# Binding an acidic, partly nonpolar site on Enterococcus signal peptidase I

The site on Enterococcus signal peptidase I posed a mixed chemical problem. Acidic loops lay beside nonpolar side chains and an exposed strand edge, so a binder had to cover greasy surface while satisfying charges and backbone groups that would otherwise face water. All structures and binding effects described here came from computation, not measurement.

Target sequence: MYIWANGQLQKKKKKGPYIFICLLLCVVFTYSLHRYHFHQVTGTSMEDTLVNGNIVIVDKFSSLTRYSIIAIQRSSTDEIVKRIIGIPGDSIKVHENELTLHLGNEPHSPTEIFRLSPEAVAQMNHLTYLPENTYFVLGDNPDISEDSRTFGLVSHSRILGKVIFK

Starting minibinder, 63 residues: MRYEVTLYLEDRNGNRLPRRRIYLDFPERPSLYELHKYVRRYARELYRQEGVLVYAFRIRRVD

The binder began with its strand 3 paired against target T111 and I113, its helix 1 across target Y67 and I85, and the preceding loop near target D48. Each round was compared with the parent, the best design up to that point.

## The binder's strands and helix

Round 1 introduced Y8F/A56Y/R61Y, and predicted affinity decreased sharply. In the parent, binder Y8 rested on target I113, A56 lay against T111 and I113, and R61 formed a salt bridge with D143. The variant could not be placed reliably. Crowding at position 56 or the lost charge at 61 were plausible but inseparable causes.

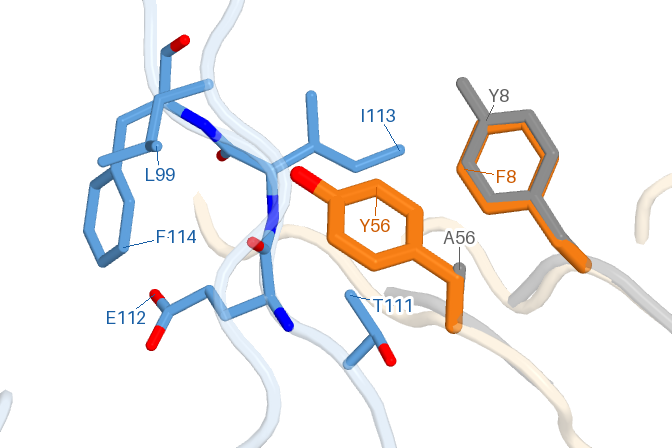
A56Y and Y8F overlaid on the parent's pose near target T111, E112 and I113, with old side chains gray, new ones orange and target residues blue. Here and below, any dashes link polar atoms that lie close in one sampled model; the text goes by what most predictions agree on, which may be fewer bonds.

Round 2, E28Q/R40M/R58H, ranked about level with the parent and was not kept. The binder adopted a different pose. Its R40 had hydrogen-bonded to the target L103 backbone and touched P110, whereas M40 met L138, D140 and P142. H58 lacked arginine's salt bridge to target E98 but lay against T111 and I113. Position 28 made no steady contact either way.

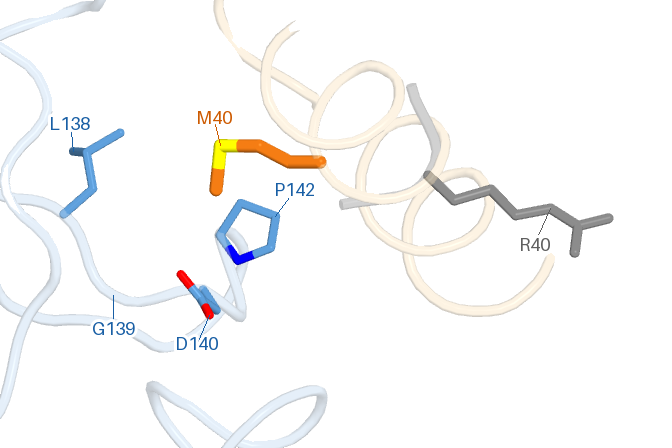
R40M near target L138, D140 and P142, with the parent overlaid on the new pose.

With Y8A/P30R/Y33F in round 3, the modelled interaction got much weaker. Binder Y8 had covered target I113, P30 had grazed D140, and Y33 had leaned on Y67. The changes removed a ring, a loop-stiffening proline and a hydroxyl together, and no dependable pose remained to show which mattered.

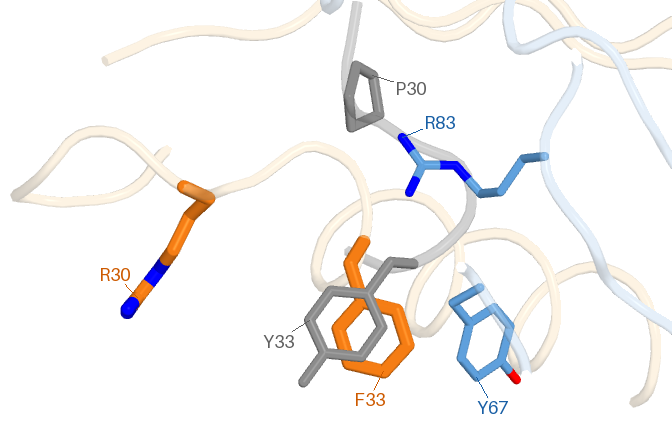
Y33F and P30R near target Y67 and R83.

F57T, alone in round 4, was predicted to diminish binding greatly. Binder F57, on strand 3, had nestled against target L103, P110, T111 and E112 while its backbone paired with T111 and I113. Threonine suits strands, yet the variant's placement became uncertain, suggesting that the pairing needed the large ring's support.

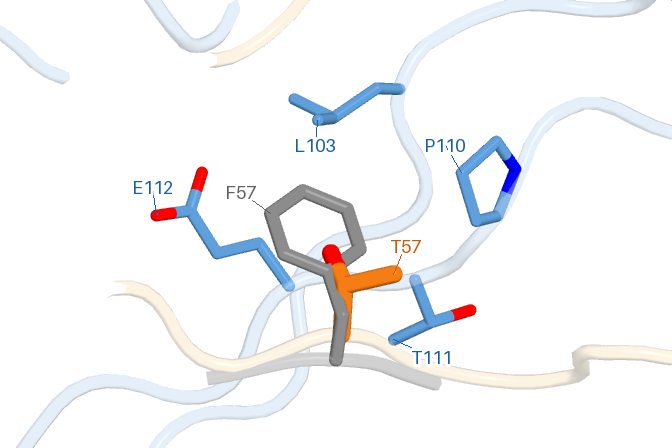
F57T overlaid on the parent's pose beside target L103, P110, T111 and E112.

Round 5 tested H36D, which ranked far worse. From helix 1, binder H36 had hydrogen-bonded to target Y67 and E112 and touched I85. No trustworthy pose emerged for aspartate, which is shorter, normally cannot donate a side-chain hydrogen bond, and would probably be repelled by E112.

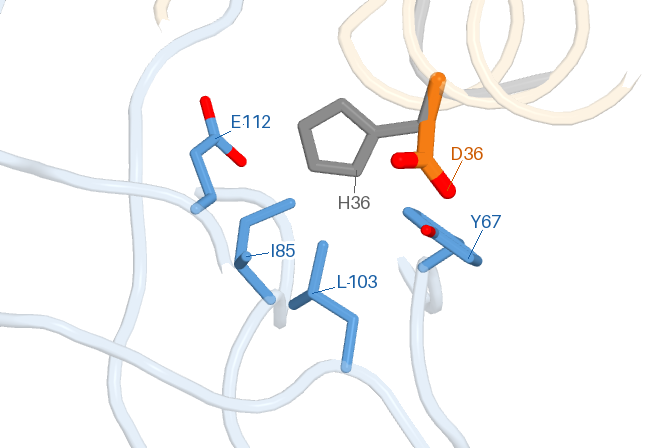
H36D overlaid on the parent's pose among target Y67, I85, L103 and E112.

The round 6 pair, R58W/R61K, was expected to hurt badly. These strand 3 arginines had formed salt bridges with target E98 and D143, respectively. Tryptophan removed one charge, while lysine kept the other with less reach and hydrogen-bonding capacity. Either could have contributed, as the binding geometry was left unresolved.

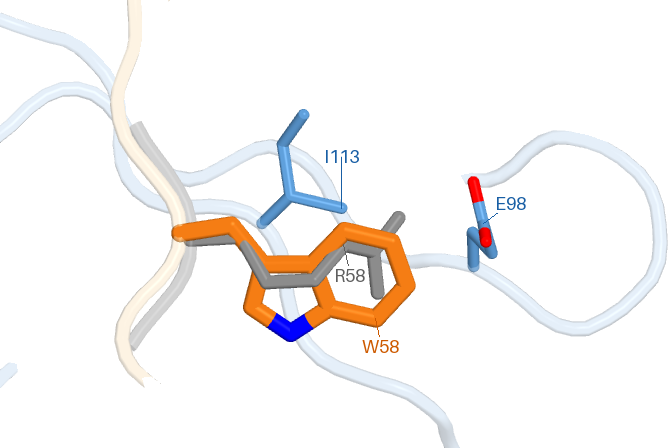
R58W overlaid on the parent's pose near target E98 and I113.

## The periphery and the helix face

R12E, in round 7, was predicted to boost binding and became the parent. Neither side chain at this binder loop position touched the target steadily, so contacts did not explain the gain.

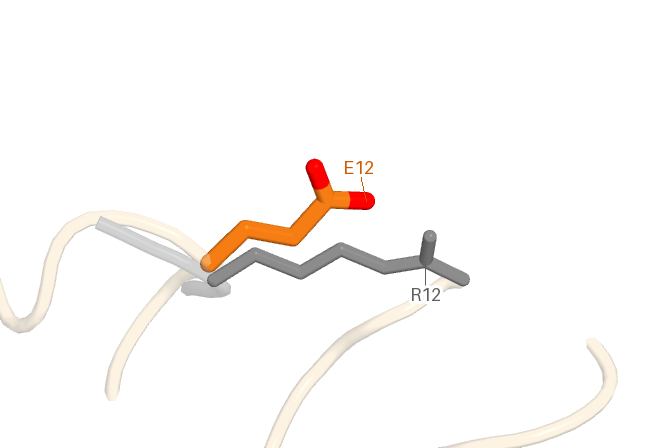
R12E, with no target residue close enough to draw.

Round 8 combined R29S/Y33F/H36Q, and predicted affinity decreased steeply. In the new parent, binder R29 formed salt bridges with target E47 and D48, Y33 touched Y67, and H36 bonded to Y67 and E112. Serine could not replace arginine's charge or reach, and glutamine lacked histidine's ring. The pose was too uncertain to apportion blame.

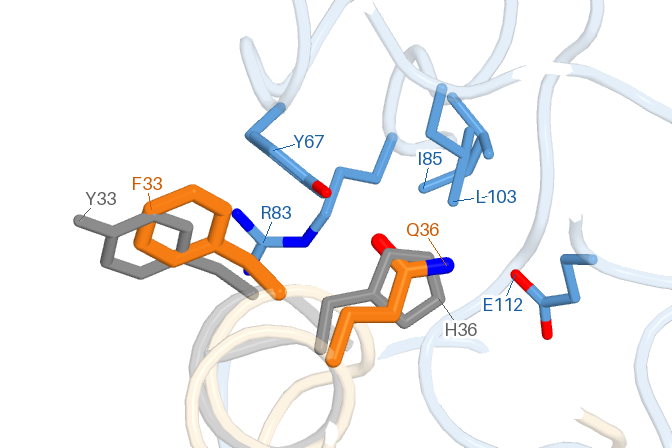
H36Q and Y33F overlaid on the parent's pose near target Y67, I85 and E112.

After K37M in round 9, the modelled interaction became far weaker. Binder K37, on helix 1, had made no steady contact, whereas methionine touched target D140. The pose shifted, separating binder Y8 from I113 and breaking the salt bridge between binder R29 and D48. The new contact apparently came at the expense of more useful ones.

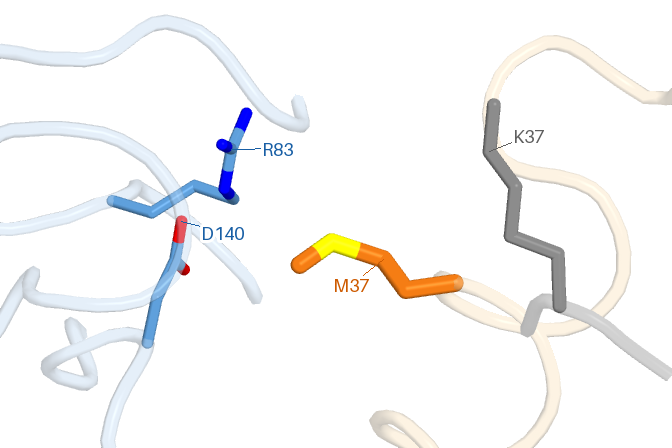
K37M near target R83 and D140, with the parent overlaid on the new pose.

Y8S/L32Y/R40T ranked much worse in round 10. Binder S8 no longer reached target I113, and T40 lost arginine's contacts with L103 and P110. On helix 1, Y32 retained leucine's contacts with target I85 and L138 but not D140. The two shortened side chains left less surface covered, although no change was tested alone.

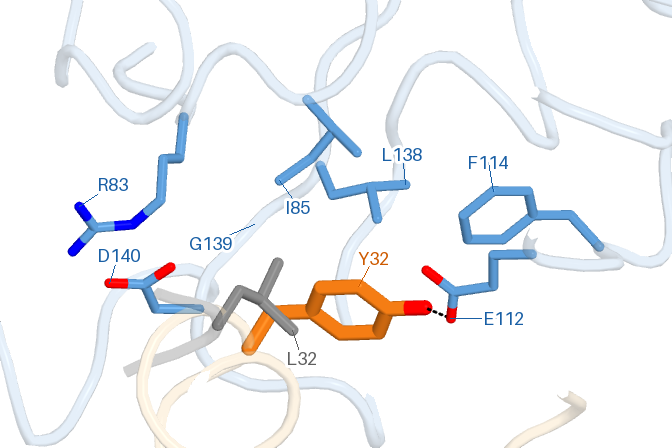
L32Y near target I85, L138 and D140.

Round 11 brought Y33A/L53F/F57H, which was expected to hurt severely. Binder Y33 had touched target Y67, L53 on strand 3 had touched H108, and F57 had sat against L103 and P110. The model found no convincing arrangement. A more polar ring at 57 may have contributed, as may the size changes at 33 and 53.

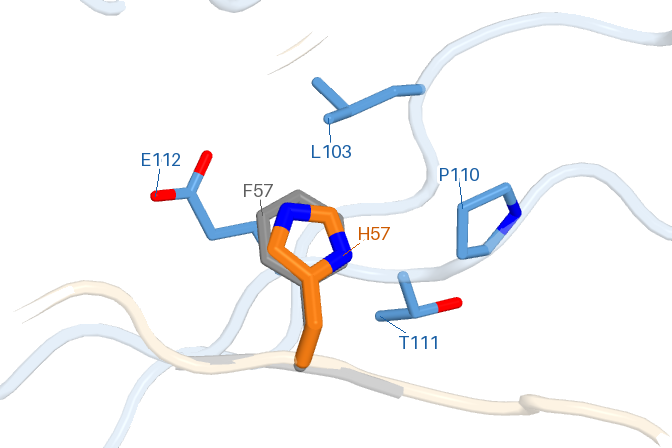
F57H overlaid on the parent's pose beside target L103, P110, T111 and E112.

With R40F/D63G in round 12, predicted affinity increased, and both changes were carried forward. Binder F40 gave up arginine's hydrogen bond to the target L103 backbone and instead lay against L103 and P110, nonpolar residues that suit a phenyl ring. Binder H36 lost its close packing with E112 but kept the hydrogen bond. Terminal position 63 had no steady contact before or after, making F40 the likelier, though unproven, contributor.

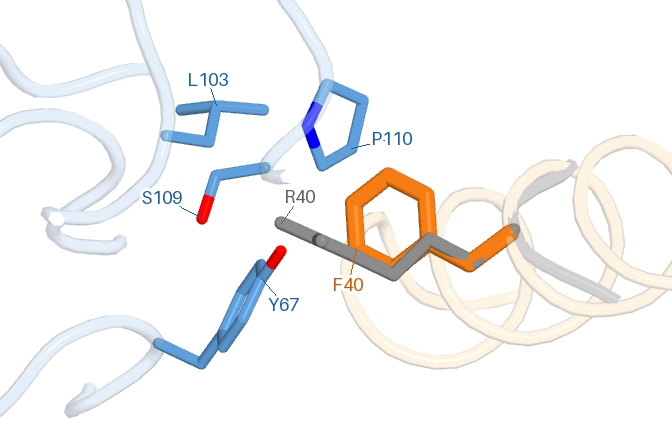
R40F near target Y67, L103 and P110.

## The acidic loops and the strand edge

Round 13 made E28R/R29Y/R60E, and the modelled interaction got stronger, giving a new parent. Binder Y29 surrendered arginine's salt bridges to target E47 and D48 but kept the backbone hydrogen bond to D48. Its ring lay along E47, N141, P142 and D143, and it hydrogen-bonded to N141 and D143.

Next door, binder R28 now touched D48, placing a positive charge where a negative one had been. Binder Y3 and R61 also gained contact with target P142, while position 60 stayed clear. Broader coverage of these loops may have outweighed the lost salt bridges.

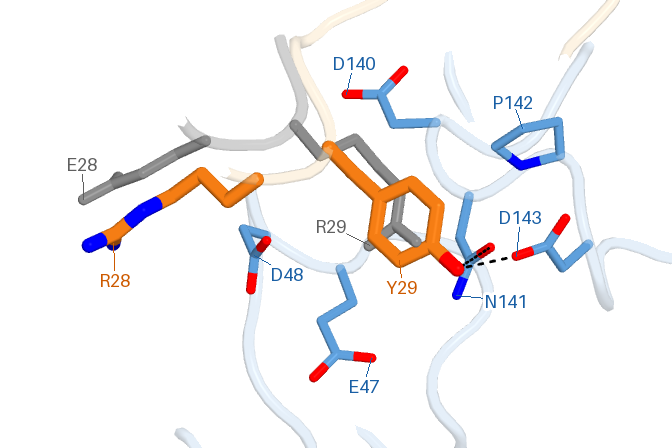
R29Y and E28R near target E47, D48, N141, P142 and D143.

In round 14, H36D/F57H ranked worse. Binder D36 still bonded to target Y67, but it lost I85 and the hydrogen bond to E112, whose like charge now sat close by. H57 preserved the strand pairing and added a hydrogen bond to the T111 backbone, yet lost L103 and P110. This pose supported the explanations offered for rounds 4 and 5 without separating the two changes.

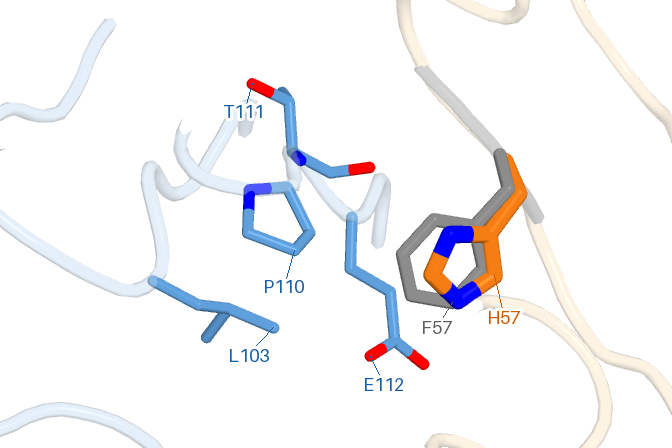
F57H beside target L103, P110, T111 and E112.

Y29R/F40K, in round 15, was predicted to diminish binding. Binder R29 regained its salt bridges to target E47 and D48 but lost tyrosine's contacts with P142 and D143. Binder Y3 also left P142, and R28 left D48. K40 touched target P110, as F40 had, though with a charged, flexible chain. Restoring the salt bridges evidently did not offset the combined losses.

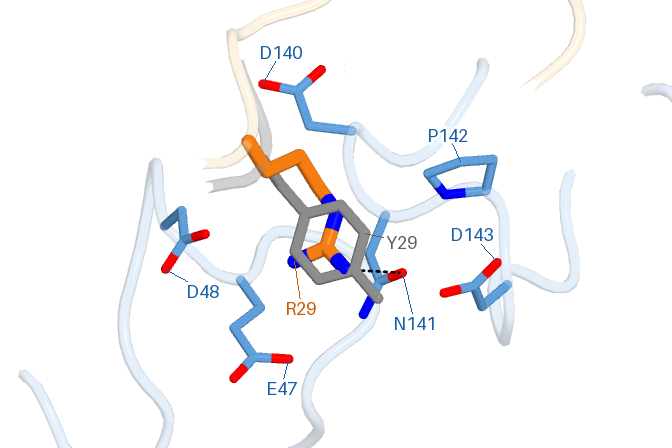
Y29R near target E47, D48, N141, P142 and D143.

For Y8W/P30K/S31T in round 16, predicted affinity decreased substantially. The binder took a different pose, in which W8 only brushed target I113 despite its larger ring. Binder P30 had grazed target D140, and S31 had skimmed T49, R83 and D140, but neither replacement held a steady contact. Added bulk or an altered loop shape could have displaced the binder.

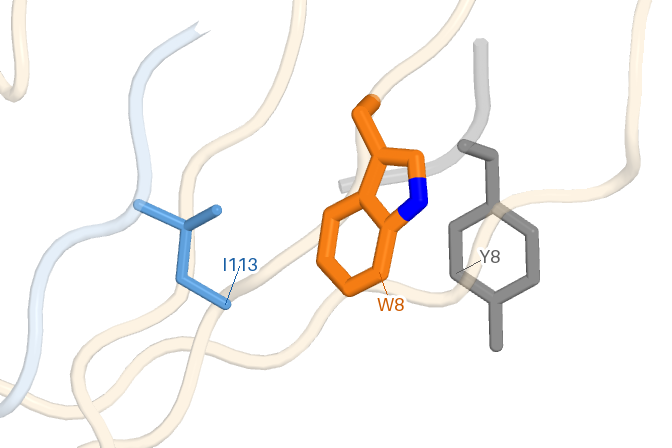
Y8W near target I113, with the parent overlaid on the new pose.

## What the target asked of a binder

The best design came from round 13 and carried R12E/E28R/R29Y/R40F/R60E/D63G. It ranked far better than the start, with a confidently predicted interface.

Final sequence: MRYEVTLYLEDENGNRLPRRRIYLDFPRYPSLYELHKYVFRYARELYRQEGVLVYAFRIERVG

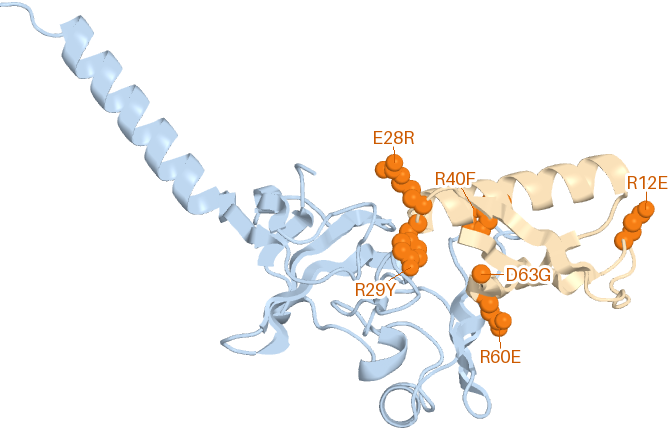
The final complex, with the target pale blue, the binder pale orange and side chains that differ from the start as orange spheres.

The predictions favored backbone pairing with target T111 and I113, supported by phenylalanine at binder position 57 against L103 and P110, and histidine at 36 bonding to Y67 and E112. Single changes gave the clearest evidence for these positions.

Evidence elsewhere came mostly from combined changes. The favored binder had leucine at 32 against target I85 and L138, tyrosines at 8 and 33 against I113 and Y67, phenylalanine at 40 by P110, and a small residue at 56. At the acidic loops, it placed tyrosine at 29 along N141, P142 and D143, with arginine at 28 beside D48. Arginines at 58 and 61 paired with target E98 and D143.

The predictions disfavored an acid at binder position 36, a small or polar side chain at 57, and methionine in place of K37. That last result and the gain from R12E suggested that even positions without steady target contacts should not be assumed neutral.